Substitutions in an antibody Fv designed against RatA

The starting design is an antibody Fv modelled against RatA, the ribosome-associated toxin of the bacterial RatAB toxin-antitoxin module, where it sits across two loops and the neighbouring helices. All structures and binding outcomes here are predictions, with no measured affinities behind them.

Target: MTEIHRSAQVPYGAAQMYALVTDVASYPQFLPWCDNVEVLQESDAEVQARVSLAVGKLHQHFTTRNRLQPYDSVVMELVEGPFKHLTGFWKFQPLDAGCHVSLDMRFEFKNTLTRLALGGPFNKFANTLMDAFIQRAHDMYG

Starting design: VH: QVQLVQSGAEVKKPGASVKVSCKASGYNFTSYVYNWVRQAPGQGLEWMGEISPDDGETYYDEKFQGRVTMTRDTSISTAYMELSRLRSDDTAVYYCARSPDGFPGMPMYWGQGTTVTVSS VL: DIQMTQSPSFLSASVGDRVTITCRASQSIGKQLAWYQQKPEKAPKRLIYKAKYPESGVPSRFSGSGSGTEFTLTISSLQPEDFATYYCQQYYSGPWTFGQGTKLEIK

Structure prediction before any mutation:
Amino acid sequence: MTEIHRSAQVPYGAAQMYALVTDVASYPQFLPWCDNVEVLQESDAEVQARVSLAVGKLHQHFTTRNRLQPYDSVVMELVEGPFKHLTGFWKFQPLDAGCHVSLDMRFEFKNTLTRLALGGPFNKFANTLMDAFIQRAHDMYG
Amino acid sequence: QVQLVQSGAEVKKPGASVKVSCKASGYNFTSYVYNWVRQAPGQGLEWMGEISPDDGETYYDEKFQGRVTMTRDTSISTAYMELSRLRSDDTAVYYCARSPDGFPGMPMYWGQGTTVTVSS
Amino acid sequence: DIQMTQSPSFLSASVGDRVTITCRASQSIGKQLAWYQQKPEKAPKRLIYKAKYPESGVPSRFSGSGSGTEFTLTISSLQPEDFATYYCQQYYSGPWTFGQGTKLEIK
């Protein structure tokens, strides 16, 4: 079980950061590893999406269900993919000038072959994800 | 902000070695992959190799295998490239460059470059 | 190793022109191609990744297309600041090879 915790203070509002995280269809535009996102279901309370990644010769996909608390939090859970376990928790806490954004992520691959193929690359991806969203926020709102 | 600052210009004689440093700041050093790319005067970009600082694993272009060594010191967030048995055709600007994420390839953030001149 | 071949190697054009630079891979690389711009005495700047997605701050006149073995970078209306050398790079299989470059000069 790998656990990742990242947080940052940004000069953008909680609603702005929430909008970036929940706009999963835009992920290919700023996440280089992300080849495609297919939105399967979408409502005010939930987004289900299939995410495809391409890293070198590695091509893989997984499906998540994201439970939404508007402008407050996003809980990401695995529906299907090469993981035994995958969860994520985004939190957006308003500040006087901006917000405090945090991400808690936990994952474990299904088996040894999957871990050997995906483990290094995915662990590096998970550790840099917050940086990518902060940069996207600068590009969109800055 | 992501910043990569390289060591200064070097003048070397044939047969010597050079070690170029690349100090990172503004982010978690060990979460990314660092590329070394060189450019001879009037020539194109030539990828030399990469290092993953978390475990120190390297991958070199075959052309440089046996002459290049890439290392890092995680305590000072610095990557290094050492090229040995220098020849005049090793005269180039040497760049370090970080990927935009934790995956190899695709350098996005570049150092300012280090000019290495090899002359007899 | 995957060879990346750019054409033309040299291009002379006027401000306002539409220019197209091509890059060919020796084997399929899917969409895993980046384009770089380099001005004299400066580090390269990444313009495009995944064949078609622009980096932050890249003017809309720059566009990329292609997949598999053939890729293009198009500048729809050339500006004075666009005279530079352009490189493609594949990131499908190591080593992460660059094309030889296309020098774009003012006519």

Numbering runs sequentially along each chain. Heavy Phe103 in CDR-H3 rests against target Trp33, Val55, Pro121 and Phe125, while heavy Pro100 and Met106 meet target Pro32. Light Tyr49 and Lys50 hydrogen-bond to the target backbone around that proline, with light Tyr53 alongside. Light Gln32 and Tyr92 engage the target's Gly56–Lys57 loop, and heavy Tyr32 and light Ser56 hydrogen-bond to target Asp131 and Asp139, respectively. Each step is compared with the reference, meaning the best design so far.

Step 1 is heavy p.Asp54Gln, at a CDR-H2 aspartate that grazes target Lys124. The variant is predicted to bind more weakly and is dropped. Its pose is uncertain, but removing a negative charge near a lysine may cost some attraction.

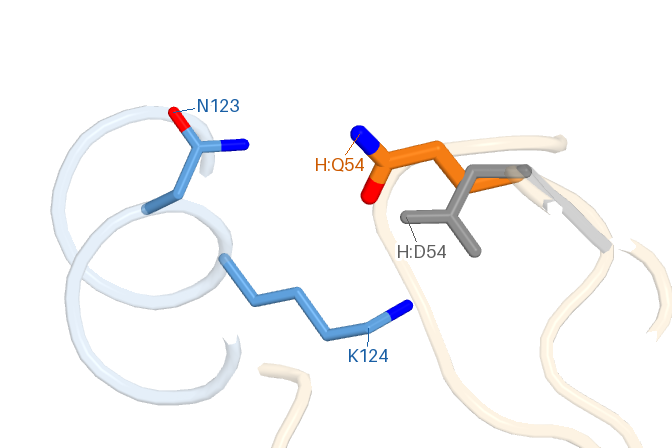
Heavy p.Asp54Gln is overlaid on the reference pose near target Asn123 and Lys124, with the old side chain gray, the new one orange and target residues blue. In every panel, a dashed line is a polar contact in that particular model; the text goes by what most predictions agree on, which may be fewer bonds.

Step 2 combines heavy p.Pro104Ser with light p.Gln32Arg and p.Gly94Leu. Only the glutamine has a steady contact, hydrogen-bonding to the backbone of target Gly56. The result is a predicted loss. No reliable pose emerges, though replacing a proline and a glycine could alter the shapes of their loops.

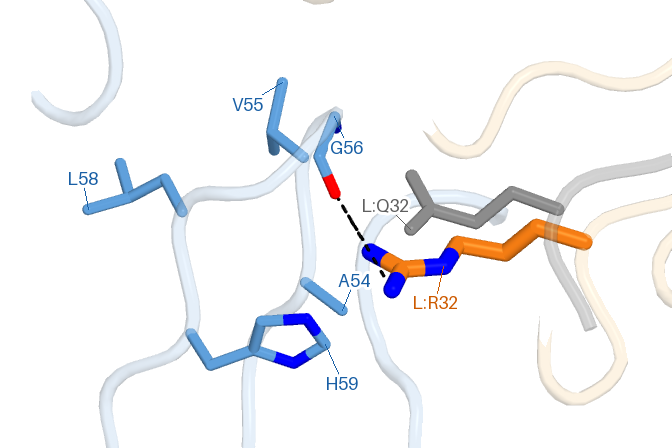
Light p.Gln32Arg is shown beside target Ala54, Val55 and Gly56.

Step 3 pairs light p.Gln32Arg, next to target Gly56, with heavy p.Pro100Phe, whose proline lies against target Pro32. This pair is predicted to bind worse. The model cannot place it securely. Phenylalanine may crowd the proline's spot, but neither substitution is tested alone.

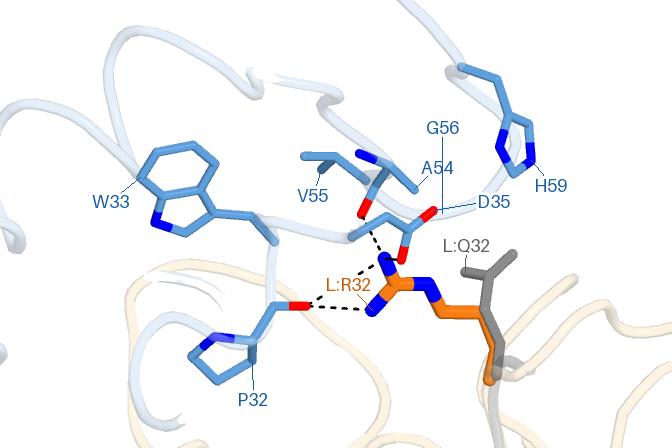
Light p.Gln32Arg appears with target residues including Asp35, Ala54 and Gly56.

Step 4 makes heavy p.Thr30Val and p.Asp101Ser. The threonine has no consistent partner, and the aspartate skims target Pro32, Trp33 and Thr128. The variant is expected to be a weaker binder, so the starting design remains the reference. The new pose is unresolved, and the faint original contacts do not explain the loss.

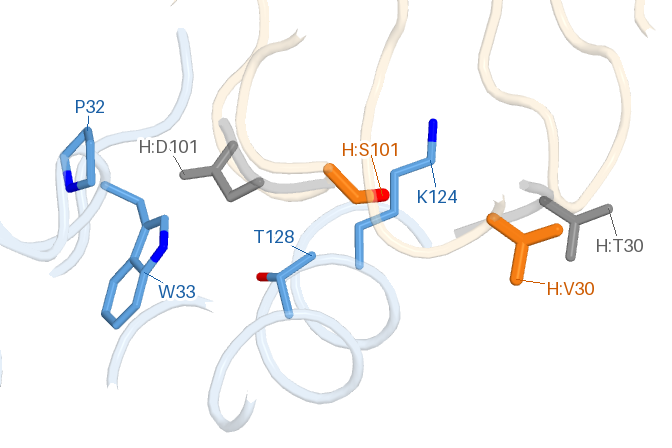
Heavy p.Asp101Ser and p.Thr30Val are drawn with target Pro32, Trp33, Lys124 and Thr128.

Step 5 brings heavy p.Asp54Lys and light p.Lys31His, at residues that lightly touch target Lys124 and Asp35, respectively. It gives a predicted loss. There is no dependable pose, but both substitutions plausibly spoil a pairing of opposite charges, consistent with step 1.

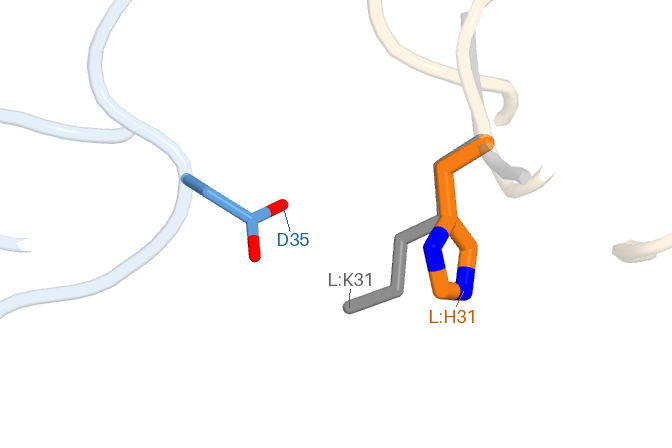
Light p.Lys31His is overlaid on the reference pose beside target Asp35.

Step 6 joins heavy p.Ser52Asp with light p.Gln32Arg and p.Ser93Asp. The heavy serine brushes target Lys124, the light serine brushes target Lys57, and the glutamine bonds to target Gly56. This design is predicted to bind more tightly and becomes the reference.

Each new side chain forms a salt bridge: heavy Asp52 with target Lys124, light Arg32 with target Asp35, and light Asp93 with target Lys57. The arginine also keeps the backbone hydrogen bond and leans on target Ala54, while heavy Thr30 gains a backbone hydrogen bond to target Lys124. Charge matching probably explains the gain, but credit belongs to the set, since the same arginine features in two earlier losses.

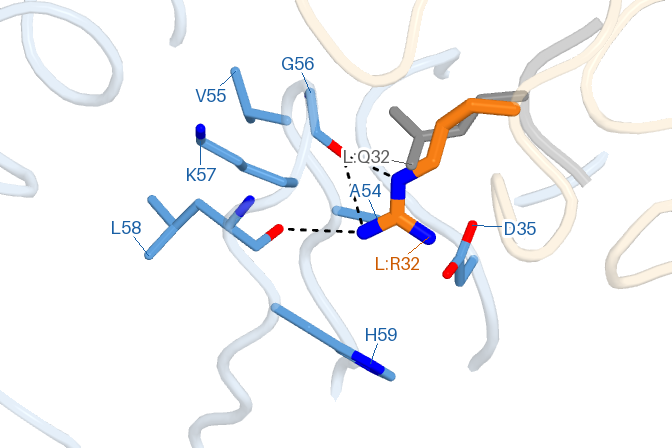
Light p.Gln32Arg is shown among target Asp35, Ala54, Gly56 and Lys57.

Step 7 makes heavy p.Gly102Ala and p.Pro107Arg plus light p.Arg32Gln. The glycine grazes target Lys124 and Thr128, the proline has no stable contact, and the arginine pairs with target Asp35. A large predicted loss follows, with no trustworthy pose. Giving up the salt bridge, distorting CDR-H3, or both could be responsible.

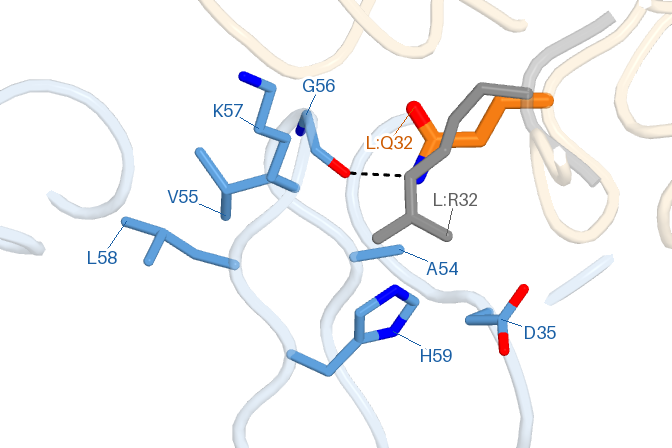
Light p.Arg32Gln is drawn near target Asp35, Ala54 and Gly56.

Step 8 combines heavy p.Ser31Ile and p.Tyr109Gly with light p.Tyr91Phe. The old contacts are marginal: the serine with target Lys124, Asn127 and Thr128, the heavy tyrosine with target Gln135, and the light tyrosine with target Gly56. The variant is predicted to bind far worse. Its placement is unclear and these contacts offer little explanation, although trading tyrosine for glycine might loosen the base of CDR-H3.

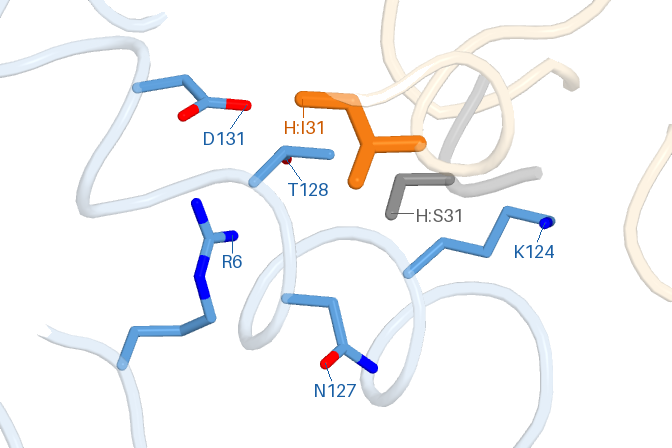
Heavy p.Ser31Ile is overlaid on the reference pose near target Arg6, Lys124, Asn127 and Thr128.

Step 9 is light p.Arg32Lys alone, replacing the arginine that contacts target Asp35, Ala54 and Gly56. It is predicted to bind much more weakly and yields no settled pose. Positive charge alone seems insufficient. Arginine's longer reach and flat guanidinium group may let it engage an acid and a nearby backbone together.

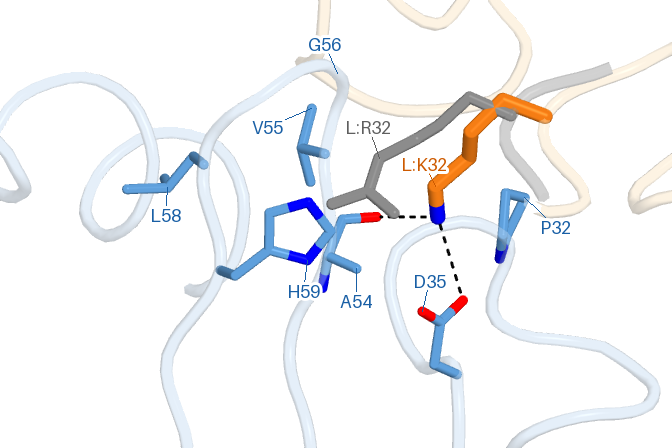
Light p.Arg32Lys appears beside target Asp35, Ala54 and Gly56.

Step 10 is heavy p.Ser31Phe, at the CDR-H1 serine that just reaches target Lys124, Asn127 and Thr128. This is a predicted gain and is carried forward. The ring lies against target Arg6 and Asn127, probably covering surface that serine is too small to use.

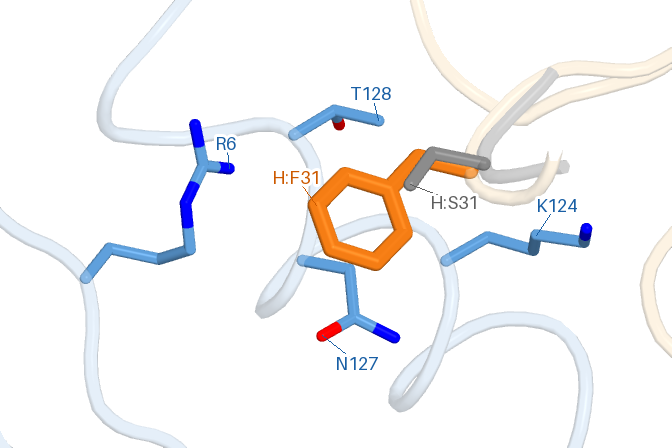
Heavy p.Ser31Phe is shown with target Arg6, Lys124, Asn127 and Thr128.

Step 11 makes heavy p.Asp101Gly and p.Phe103Ile. In the current reference, the aspartate rests on target Pro32 and the phenylalanine on target Trp33, Val55, Pro121, Lys124 and Phe125. The variant is expected to be a stronger binder and takes over as the reference.

Heavy Ile103 nestles against target Pro32, Trp33 and Val55, while heavy Gly101 skims target Trp33, Lys124, Phe125 and Thr128. Heavy Val33 now meets target Lys124, and heavy Met106 leaves target Pro32. Shedding bulk and charge may help the loop settle on this hydrophobic patch, though the two contributions cannot be separated.

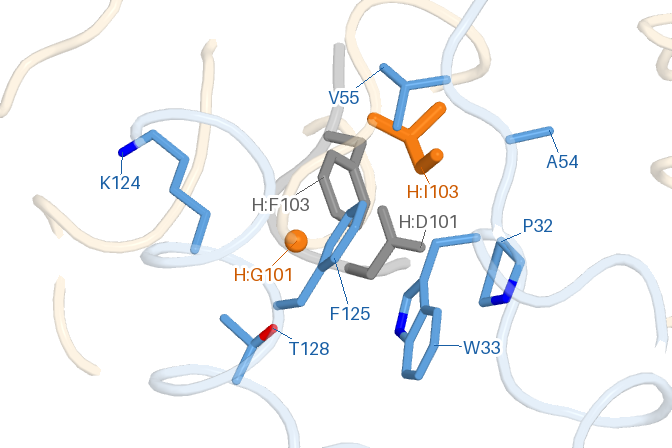
Heavy p.Phe103Ile and p.Asp101Gly are drawn with target Pro32, Trp33, Val55 and Phe125.

Step 12 is heavy p.Phe31Thr, replacing the ring that covers target Arg6 and Asn127. The variant is predicted to bind worse. Threonine makes only glancing contact with those residues and with target Lys124 and Thr128, supporting the idea that the ring's broad surface matters.

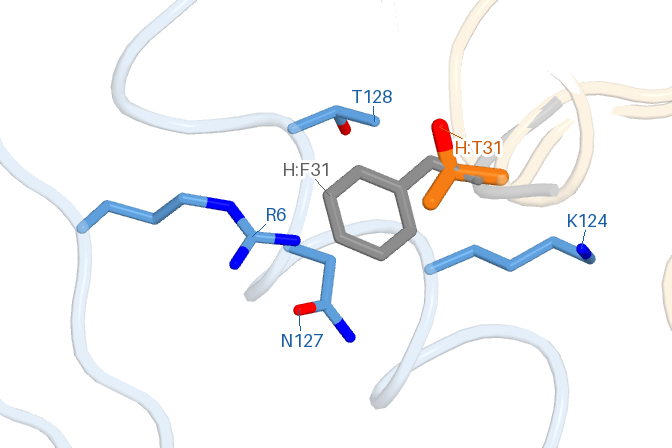
Heavy p.Phe31Thr appears near target Arg6, Lys124, Asn127 and Thr128.

Step 13 pairs heavy p.Ile103Tyr with light p.Lys50Phe. The isoleucine touches target Pro32, Trp33 and Val55, while the lysine lies along target Pro32 and hydrogen-bonds to the backbone of target Pro28, Leu31 and Cys34. The predicted loss is large, and the pose is uncertain. Phenylalanine cannot supply the lysine's hydrogen bonds and tyrosine may crowd the patch, so either could contribute.

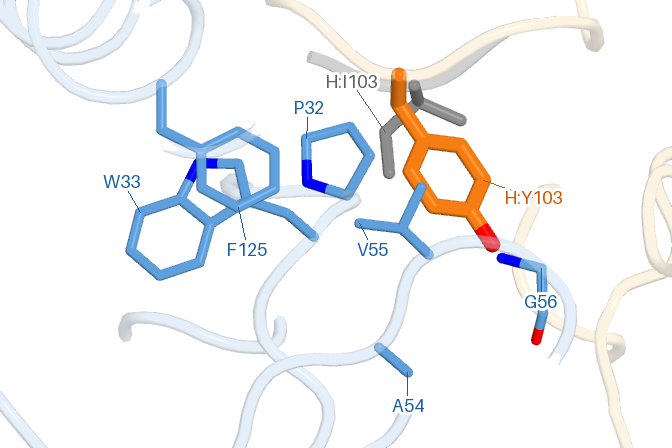
Heavy p.Ile103Tyr is overlaid on the reference pose by target Pro32, Trp33 and Val55.

Step 14 combines heavy p.Phe31Thr, at the contact with target Arg6 and Asn127, and heavy p.Ile103Phe, at target Pro32, Trp33 and Val55. This is expected to be a much weaker binder, and it cannot be placed reliably. The loss looks larger than with threonine alone, suggesting that isoleucine suits the loop containing heavy Gly101, even though phenylalanine fits earlier designs.

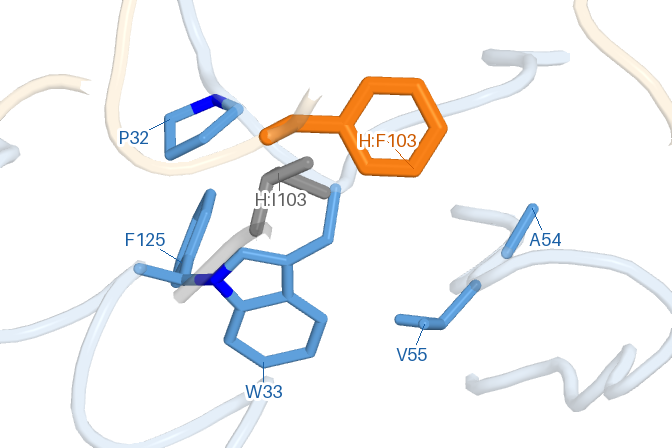
Heavy p.Ile103Phe is shown with target Pro32, Trp33, Val55 and Phe125.

Step 15 is heavy p.Gly102Ala, at a glycine that now brushes target Val55, Pro121, Lys124 and Phe125. It is predicted to bind far more weakly. Alanine presses against target Pro121 and Phe125, and heavy Met106 regains target Pro32, but light Ser56 loses its packing against target Asp139. These contacts hardly explain so large a loss. The methyl group may shift the Fv, or the loop may need backbone angles that favor glycine.

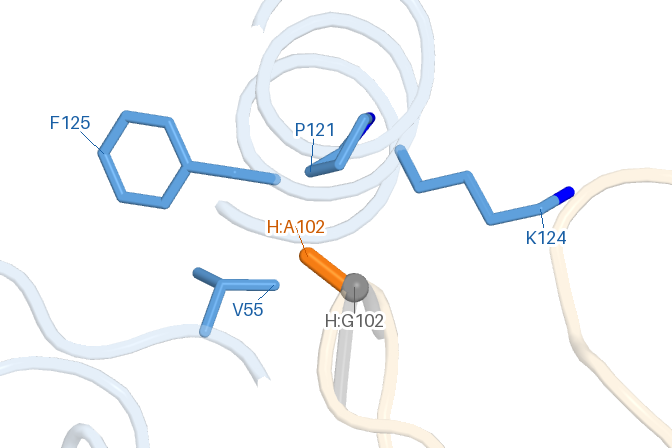
Heavy p.Gly102Ala is drawn among target Val55, Pro121, Lys124 and Phe125.

Step 16 makes heavy p.Asp54Glu, p.Gly101Trp and p.Gly102Glu. All three old residues graze target Lys124, and the glycines also skim the patch around target Phe125. The outcome is a large predicted loss. No convincing pose results, perhaps because the loop has little room for bulk or charge against this surface.

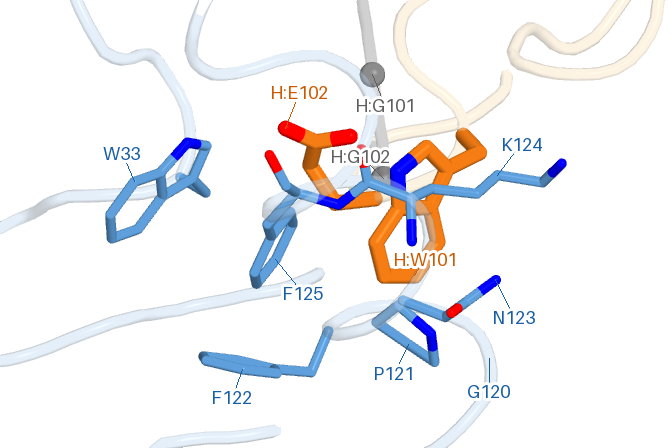
Heavy p.Gly101Trp and p.Gly102Glu are overlaid on the reference pose near target Trp33, Pro121, Lys124 and Phe125.

The best design is the reference from step 11, carrying heavy p.Ser31Phe, p.Ser52Asp, p.Asp101Gly and p.Phe103Ile with light p.Gln32Arg and p.Ser93Asp. It is predicted to bind far more tightly than the start, with moderate confidence in the modelled interface.

Final design: VH: QVQLVQSGAEVKKPGASVKVSCKASGYNFTFYVYNWVRQAPGQGLEWMGEIDPDDGETYYDEKFQGRVTMTRDTSISTAYMELSRLRSDDTAVYYCARSPGGIPGMPMYWGQGTTVTVSS VL: DIQMTQSPSFLSASVGDRVTITCRASQSIGKRLAWYQQKPEKAPKRLIYKAKYPESGVPSRFSGSGSGTEFTLTISSLQPEDFATYYCQQYYDGPWTFGQGTKLEIK

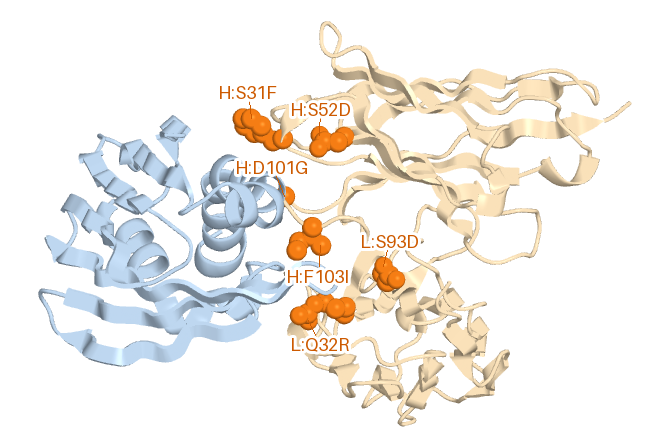
The whole final complex is shown with the target pale blue, the binder pale orange and side chains that differ from the start as orange spheres.

Against RatA, the predictions favor a compact hydrophobic centre surrounded by matched charges. Heavy Pro100 and Ile103 cover the patch formed by target Pro32, Trp33 and Val55, with glycines at heavy 101 and 102 between them. Around this, they favor acids at heavy 52 and light 93 facing target Lys124 and Lys57, arginine at light 32 facing target Asp35, and an aromatic ring at heavy 31 against target Arg6 and Asn127. Light Tyr49, Lys50 and Ser56 and heavy Tyr32 supply hydrogen bonds that look worth preserving, though none is tested alone.

The clearest things to avoid are lysine at light 32, even a methyl group at heavy 102, a small polar residue at heavy 31, and removal of the negative charge at heavy 54. Extra contacts or a conserved charge do not by themselves ensure better predicted binding.